# Fitting a minibinder to a helical surface of a PUM-HD protein

The site on this PUM-HD domain-containing protein poses a mixed chemical problem. Its helices display valines and a leucine beside arginines, histidines, glutamines and a tyrosine. A binder has to cover the greasy parts without leaving the polar groups cut off from both water and hydrogen-bonding partners.

The target sequence is: MQVCNLSTHPYGCRVIQRVLEHCTAEQKRPVLDQLHLHIRALIVDQYGNYVIQHVIEHGSADDRNRIVKEIQGEVLQFAQHKFASNVIEKCLTSGEPHHKSALITEVCGGPNDTSTPLLAMMKDQFANYVVQKMLDVADSAHRKKMMLAIKPHIPALRKYNYGKHIIRIVITGNPGN

The starting design, a 72-residue minibinder, is: MLSLESLIEIIIKLLIEDVREETGGDSNEKLSPDDMEDIFEFIREAAKIIFPNDKEGEEILERWRKRVKKKE

Folding the sequences together gives this model.
């Protein structure tokens, strides 16, 4: 309760961030334990999302795993969220390789899927940046899978300003500048 | 192990820097006295979690409260 209230306050969140940055693993454990009780609420908060990003950056591998587990199964919904999308991007940049792979696999869909989360994400004002980050961090197998999943939708995507950077990446085969 | 005094110093100094960065480096914007009291209370709450048996924190915070007021 106490740590959650601080983490959603404009200045309180900064106090928590300094603790996460500068305290030893032992010192910050009681703070981290309280943060884990409220991950879903913090992820969608205008200040709490930065605190969760700091946990990803400065926490243990177990701390990162517990955050990714709250996101799995709901990547599309969180990626369309103004603040939670930032947490997903942080998971993609600072997470473990298997966490990155799991998040990318979730949005790619199976080989028989005609409607994947990728199309909805590419049309969305926030989730399109998550797709771009996924393309940036994906290994060659996942990147190829994503590009193949995106290519059929390129005509529909030309209507959206959000999609033009993704279209350029897919057509040229290069990561976005 | 980070000491309580060092933690308090780090938080106060870096929090002031964070506010200046959010305002684009404009040094004329200052935290209100009410904002500063909230910050000291937040530091106290965090310190109680991390250093639950410490008795020096209130004296350290009071020294910093006086130091910050002198710069106004």
């Amino acid at each position: 309760m106490q740590v959650c209230n601080l983490s959603t306050h404009p200045y309180g969140c900064r106090v928590i961030q300094r603790v996460l940055e500068h305290c030893t693993a032992e010192q910050k454990r009681p703070v981290l334990d309280q943060l884990h009780l409220h991950i879903r609420a913090l992820i969608v908060d205008q200040y709490g999302n930065y605190v969760i990003q700091h946990v990803i950056e400065h926490g243990s591998a177990d701390d990162r795993n517990r955050i990714v587990k709250e996101i799995q199964g709901e990547v599309l919904q969180f990626a369309q969220h103004k603040f939670a999308s930032n947490v997903i991007e942080k998971c993609l940049t600072s997470g473990e390789p298997h966490h990155k792979s799991a998040l990318i696999t979730e949005v790619c869909g199976g080989p028989n899927d005609t409607s994947t989360p990728l199309l909805a994400m590419m049309k969305d004002q926030f989730a399109n940046y998550v797709v771009q980050k996924m393309l940036d961090v994906a290994d060659s197998a996942h990147r190829k899978k994503m590009m193949l999943a995106i290519k059929p939708h390129i005509p529909a995507l030309r209507k959206y300003n959000y999609g033009k950077h993704i279209i350029r990446i897919v057509i040229t085969g290069n990561p976005g500048n | 192990m980070l000491s309580l005094e060092s933690l308090i110093e780090i938080i106060i100094k870096l929090l002031i820097e964070d506010v200046r960065e959010e305002t684009g480096g404009d040094s004329n914007e200052k935290l209100s006295p009410d904002d500063m009291e909230d910050i000291f209370e937040f530091i106290r709450e965090a310190a109680k979690i991390i250093f639950p048996n410490d008795k020096e924190g209130e004296e350290i915070l009071e020294r910093w409260r006086k130091r910050v007021k002198k710069k106004e």

All structures and binding effects here are computational predictions, with no experimental measurements behind them.

The binder initially uses two helices. The first runs past target Y11, R14, R18 and H22, while the second reaches from target Y11 and L6 to V19, P30 and V31. Every mutation is in the binder, and each variant is built on the running best and compared with it.

## L2→N, I11→W and L14→E

With L2→N, I11→W and L14→E, the modelled interface is essentially unchanged. Binder N2 gives up leucine's contacts with target H22, C23 and Q27. W11 stays against target V15 and R18 and adds a hydrogen bond to that valine's backbone, while E14 trades target H22 for salt bridges to R14 and R18. Gains and losses may cancel, and the starting design remains the running best.

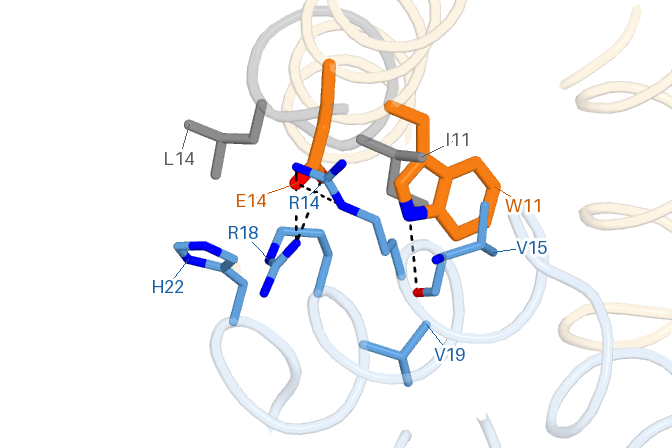
I11→W and L14→E beside target R14, V15, R18, V19 and H22, with old side chains gray, new ones orange and target residues blue. These views use one predicted model apiece and draw its polar contacts as dashes; the text counts only contacts that most of the models share.

## L2→G, L14→F and I50→V

Combining L2→G, L14→F and I50→V leaves predicted binding about where it was. Binder G2 only grazes target Q27, and F14 keeps target R18 but leaves H22. The shorter V50 still meets target V19 and Q27, though not V31. These trimmed contacts seem dispensable, but the variant is not carried forward.

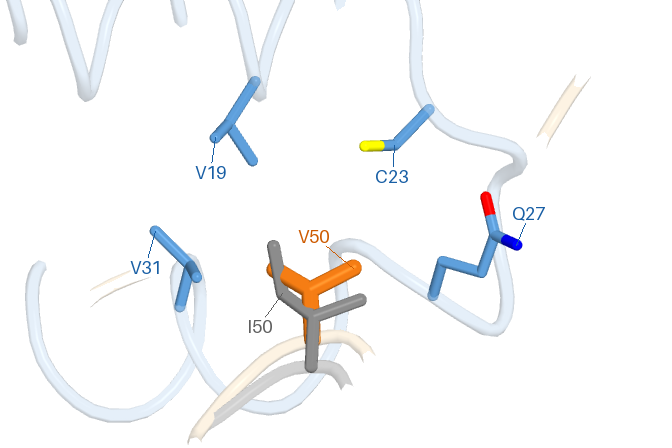
I50→V with target V19, C23, Q27 and V31.

## L2→I, E22→D and I43→V

The mutations L2→I, E22→D and I43→V make little difference to the modelled interface. Binder I2 loses target H22 but retains C23 and the backbone hydrogen bond to Q27. D22 preserves the salt bridge to target R14, and V43 now only brushes target V15. Each mutation keeps its chemical class, which may explain the tolerance. None is adopted.

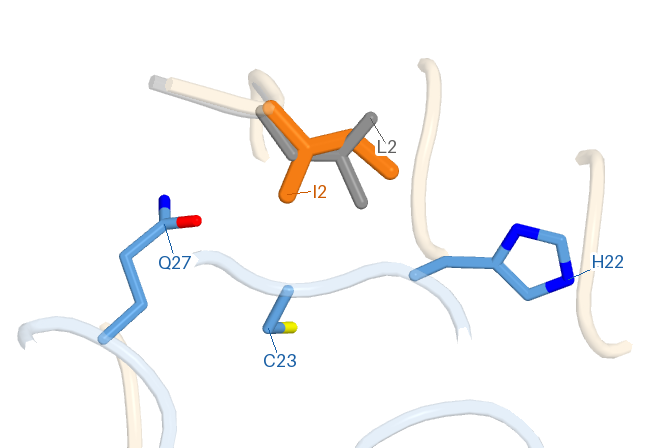
L2→I with target H22, C23 and Q27.

## I49→S and I50→K

Together, I49→S and I50→K are predicted to weaken binding severely. The binder's isoleucines cover target P30 and the V19, Q27 and V31 cluster respectively, and the variant has no reliable placement on the target. A small hydroxyl group and a charged amine are plausibly poor substitutes on this largely nonpolar patch, though their effects cannot be separated. Both isoleucines stay.

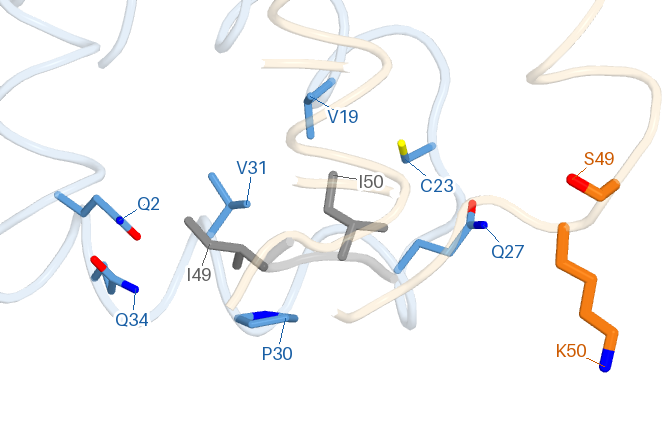
I49→S and I50→K, laid onto the earlier design's pose, near target V19, Q27, P30 and V31.

## E22→I and I50→V

Pairing E22→I with I50→V has no appreciable effect on predicted binding. Binder I22 rests against target R14 where glutamate formed a salt bridge, and V50 again lets go of target V31. Arginine has a hydrocarbon stem as well as a charged tip, so nonpolar contact may stand in for the ion pair. The running best is unchanged.

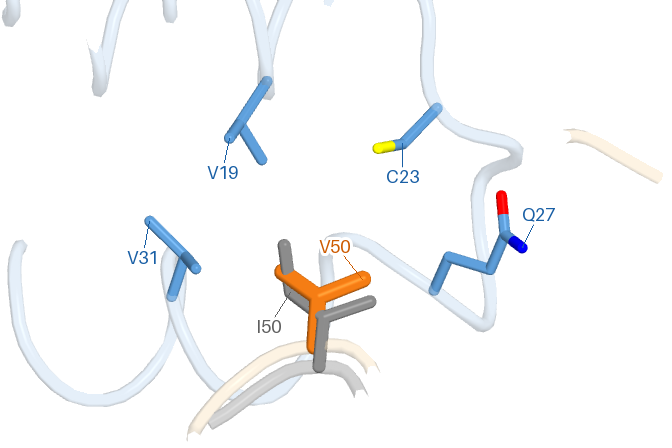
I50→V among target V19, C23, Q27 and V31.

## L2→Q and I39→V

The modelled interface deteriorates with L2→Q and I39→V. Binder Q2 has no lasting hold on the target, but binder M1 takes over leucine's contacts with target H22, C23 and Q27. V39 still touches target Y11. Since earlier variants tolerate losses at binder position 2, the smaller valine is a suspect, yet the contacts do not explain the decline. The pair is dropped.

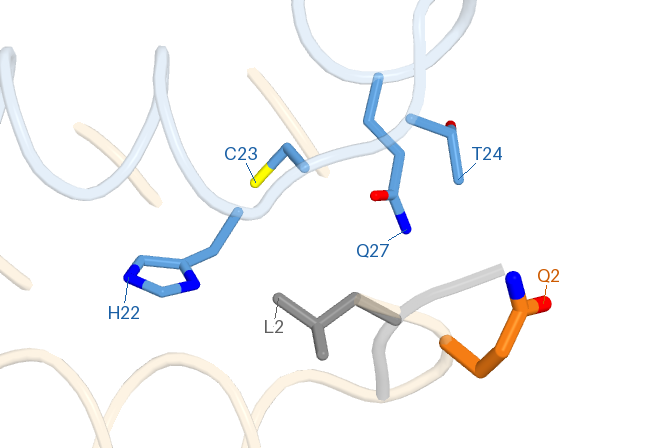
L2→Q near target H22, C23, T24 and Q27.

## E22→S and D35→T

Introducing E22→S and D35→T is predicted to weaken binding. Binder S22 offers target R14 a hydrogen bond in place of the salt bridge. T35 stays against target Y11, but binder L31 loses that ring. Isoleucine at position 22 also lacks the bridge and is tolerated, so the cause may be serine's small size or the altered surroundings of the tyrosine. Neither mutation is kept.

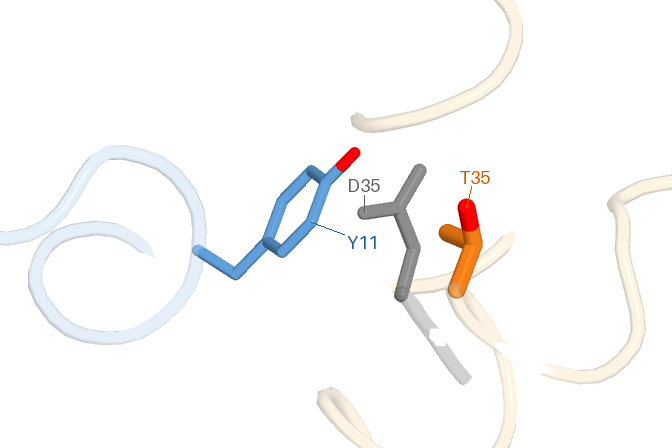
D35→T beside target Y11.

## L14→A and E45→Q

With L14→A and E45→Q, the modelled interface improves. Binder A14 keeps target R18 and releases H22, while Q45 only skims target Q2 and L6, where glutamate lay against L6. The contacts become lighter and offer no clear explanation. Less bulk beside the arginine, or removal of a charge beside the leucine, could help. This variant becomes the running best.

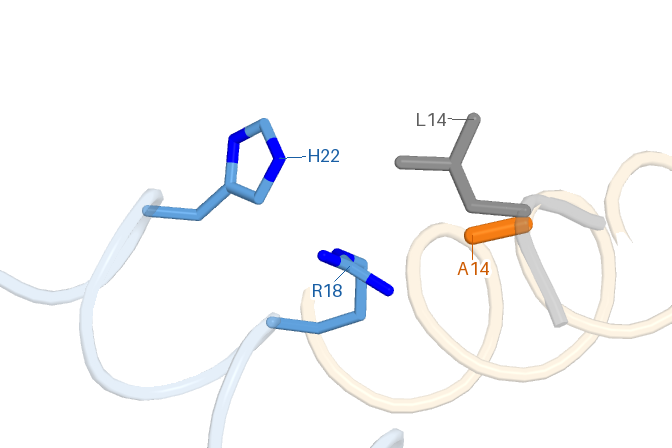
L14→A with target R18 and H22.

## L7→T, T23→L and I49→V

The modelled interface deteriorates sharply under L7→T, T23→L and I49→V. Binder L7 lies against target V19 and C23, whereas threonine scarcely reaches C23, and binder L2 loses its hold on target C23 and Q27. Position 23 makes no lasting contact before or after, and V49 shifts from target P30 to Q2 and V3. Lost nonpolar cover at position 7 is a plausible cause, though not an isolated one. The set is rejected.

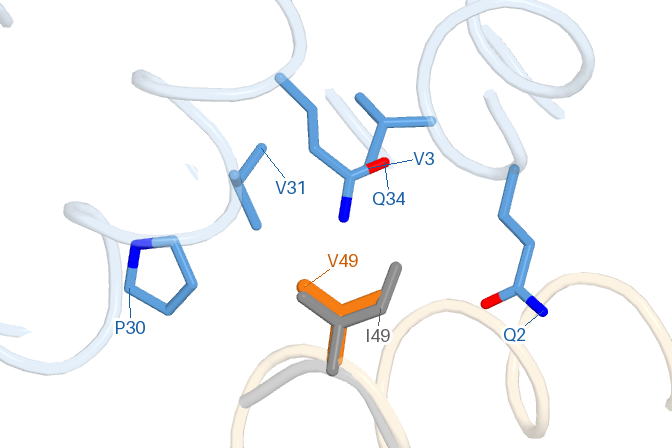
I49→V with target Q2, V3, P30, V31 and Q34.

## L15→V, E22→I and F42→L

The combination of L15→V, E22→I and F42→L is predicted to strengthen binding. Binder V15 meets target V15 and R18, where leucine touched R14. I22 lies along target R14 without the former salt bridge, and L42 keeps phenylalanine's partners, target L6, H9, Y11 and G12.

Elsewhere, binder L7 gains target H22, I11 gains target V19 and Q45 settles against target L6, while binder M1 and L2 lose contacts. The smaller side chains may let the helices seat better, but no single mutation can be credited. All three enter the running best.

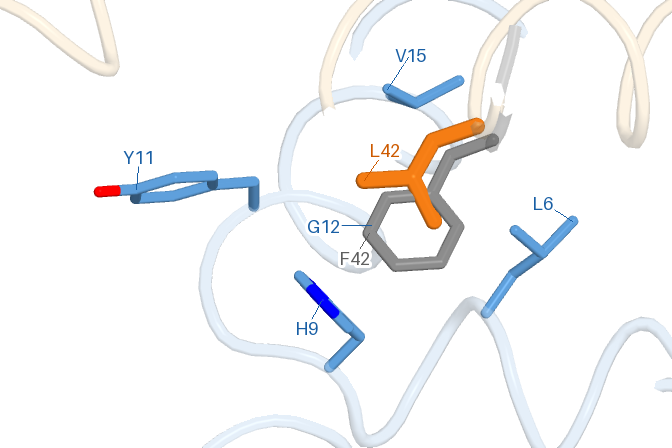
F42→L among target L6, H9, Y11, G12 and V15.

## V15→Y, Q45→M and A46→Y

A large deterioration of the modelled interface follows V15→Y, Q45→M and A46→Y. Beforehand, binder V15 contacts target V15 and R18, Q45 contacts target L6, and A46 sits just within reach of target L6, V15 and V19. Afterwards, the complex cannot be modelled with confidence. The tyrosines probably need more room than these positions offer, and methionine's part is unknown. The variant is discarded.

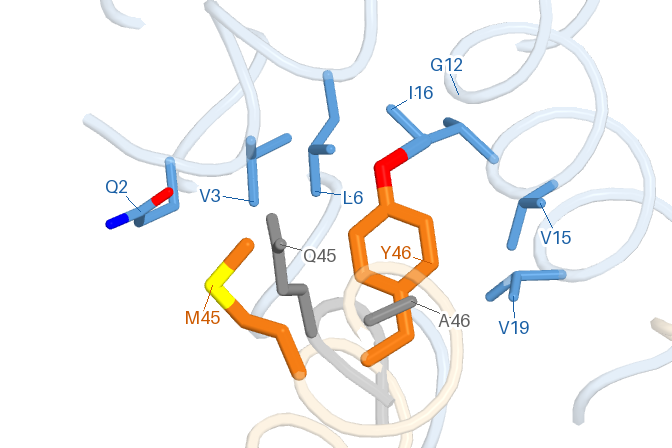
A46→Y and Q45→M near target V3, L6, G12, V15, I16 and V19.

## I11→P, D18→E and Q45→N

Making I11→P, D18→E and Q45→N is predicted to weaken binding greatly. No dependable arrangement emerges to replace binder I11 against target R18 and V19, D18 paired with target R18, and Q45 against target L6. Proline lacks the backbone NH that a helix needs, making it the likeliest cause, although the altered reach of the other two side chains may contribute. The running best stands.

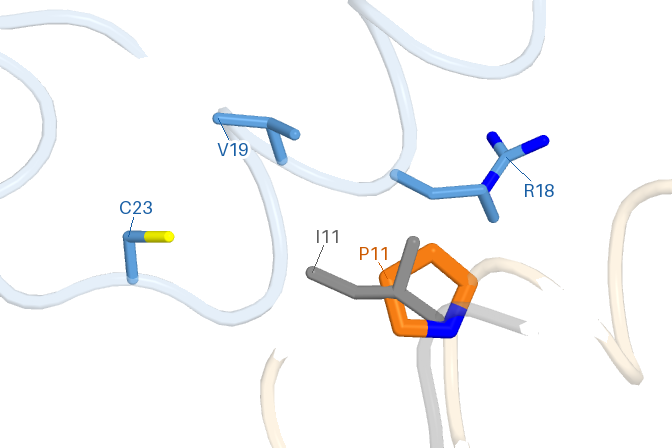
I11→P with target R18, V19 and C23.

## D18→N and I22→E

With D18→N and I22→E, the modelled interface deteriorates markedly. Binder N18 still touches target R14 but loses the salt bridge to R18, while E22 regains its bridge to R14. Glutamate at position 22 is compatible with earlier running bests, which points to the neutralized aspartate as the likely problem. A charge one helical turn away apparently cannot replace it. The pair is not retained.

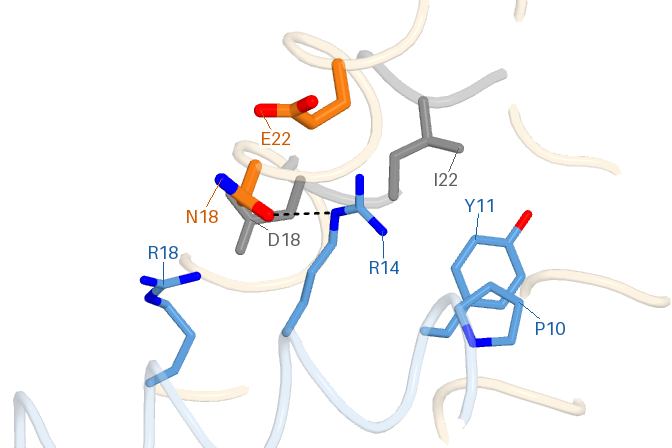
D18→N and I22→E facing target P10, Y11, R14 and R18.

## L7→I, L42→I and I49→Y

The mutations L7→I, L42→I and I49→Y are predicted to weaken binding substantially. Binder I7 only grazes target H22 and C23, which leucine contacts firmly. I42 keeps leucine's partners and adds target V15, Y49 touches target V3 as isoleucine does, and binder V15 loses target R18. Branching close to the backbone may fit poorly at 7 or 42, or tyrosine may be too bulky at 49. All three are set aside.

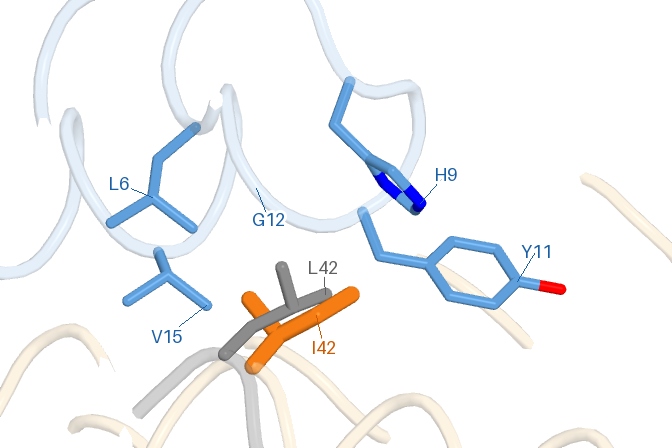
L42→I with target L6, H9, Y11, G12 and V15.

## Q45→L and I50→R

The modelled interface deteriorates severely with Q45→L and I50→R. Binder Q45 meets target L6 and I50 meets target V19 and Q27, but the mutated binder has no trustworthy docking position. As with lysine earlier, a long cationic side chain at 50 probably suits the nonpolar patch poorly. Both cases include another mutation, so this remains an inference. The running best is kept.

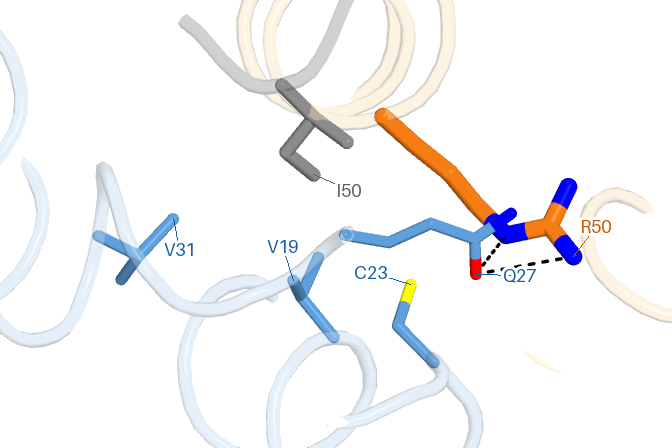
I50→R near target V19, C23, Q27 and V31.

## E29→D, I49→V and G57→V

Predicted binding strengthens with E29→D, I49→V and G57→V. Binder V49 nestles among target Q2, V3, P30 and V31, where isoleucine reaches only V3. Positions 29, in a loop, and 57, in the third helix, have no persistent target contact before or after, though they could affect the fold.

A better fit for valine is the most direct reading. However, I49→V also appears in the much poorer variant containing L7→T, so any benefit seems to depend on its context. This variant becomes the running best.

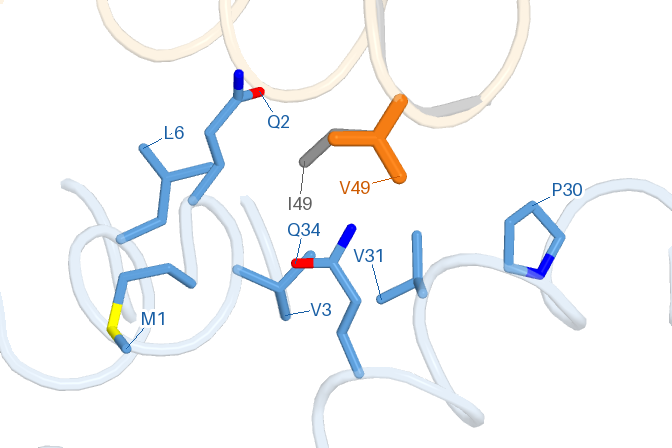
I49→V among target Q2, V3, L6, P30, V31 and Q34.

## S27→P and I50→A

Adding S27→P and I50→A leaves the modelled interface about level. Binder loop position 27 has no stable target contact as either residue. A50 only lightly touches isoleucine's partners, target V19, Q27 and V31, along with P30, while binder F51 gains target C23 and may compensate. Position 50 thus appears to tolerate shrinking. The running best does not change.

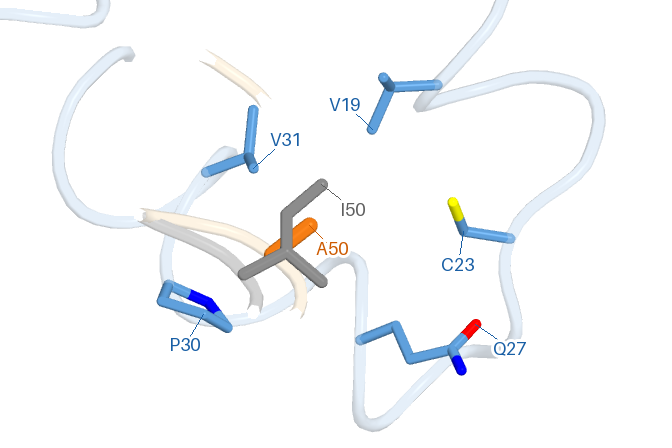
I50→A with target V19, C23, Q27, P30 and V31.

## The resulting design

The best design overall carries L14→A, L15→V, E22→I, E29→D, F42→L, E45→Q, I49→V and G57→V. Its interface is confidently modelled, and its predicted binding is far stronger than that of the starting design.

Its sequence is: MLSLESLIEIIIKAVIEDVREITGGDSNDKLSPDDMEDIFELIRQAAKVIFPNDKEVEEILERWRKRVKKKE

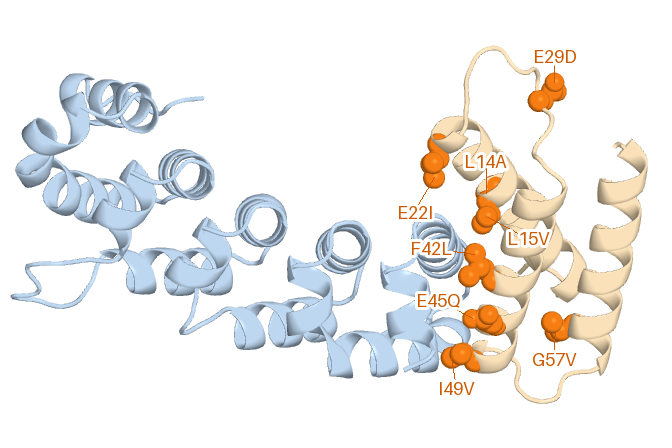
The whole final complex, with the target pale blue, the binder pale orange and side chains that differ from the start as orange spheres.

## What this target wants from a binder

The predictions favor compact nonpolar side chains around a well-placed acid. On the binder's first helix, that acid is D18, which finally forms salt bridges with both target R14 and R18. L7, I10 and I11 cover the stretch from target R18 to C23, with small A14 and V15 beside R18. Binder V19, I22 and T23 surround target Y11, and D35 hydrogen-bonds to it from the second helix.

Further along that helix, the favored design places L42 against target L6, H9, Y11 and G12, I43 against target V15, and neutral Q45 against target L6. Binder V49 and I50 cover the patch formed by target V3, V19, P30 and V31. Position 50 accepts smaller nonpolar residues, and position 2 tolerates several chemistries.

The predictions argue against neutralizing binder D18, putting positive charge at 50, introducing proline at 11, crowding 15 and 46 with aromatic rings, or replacing L7 with threonine or isoleucine. Each warning comes from mutations made in combination and is therefore provisional. Extra salt bridges alone do not signal stronger predicted binding here; the shape of each side chain and the position of the charge appear to matter more.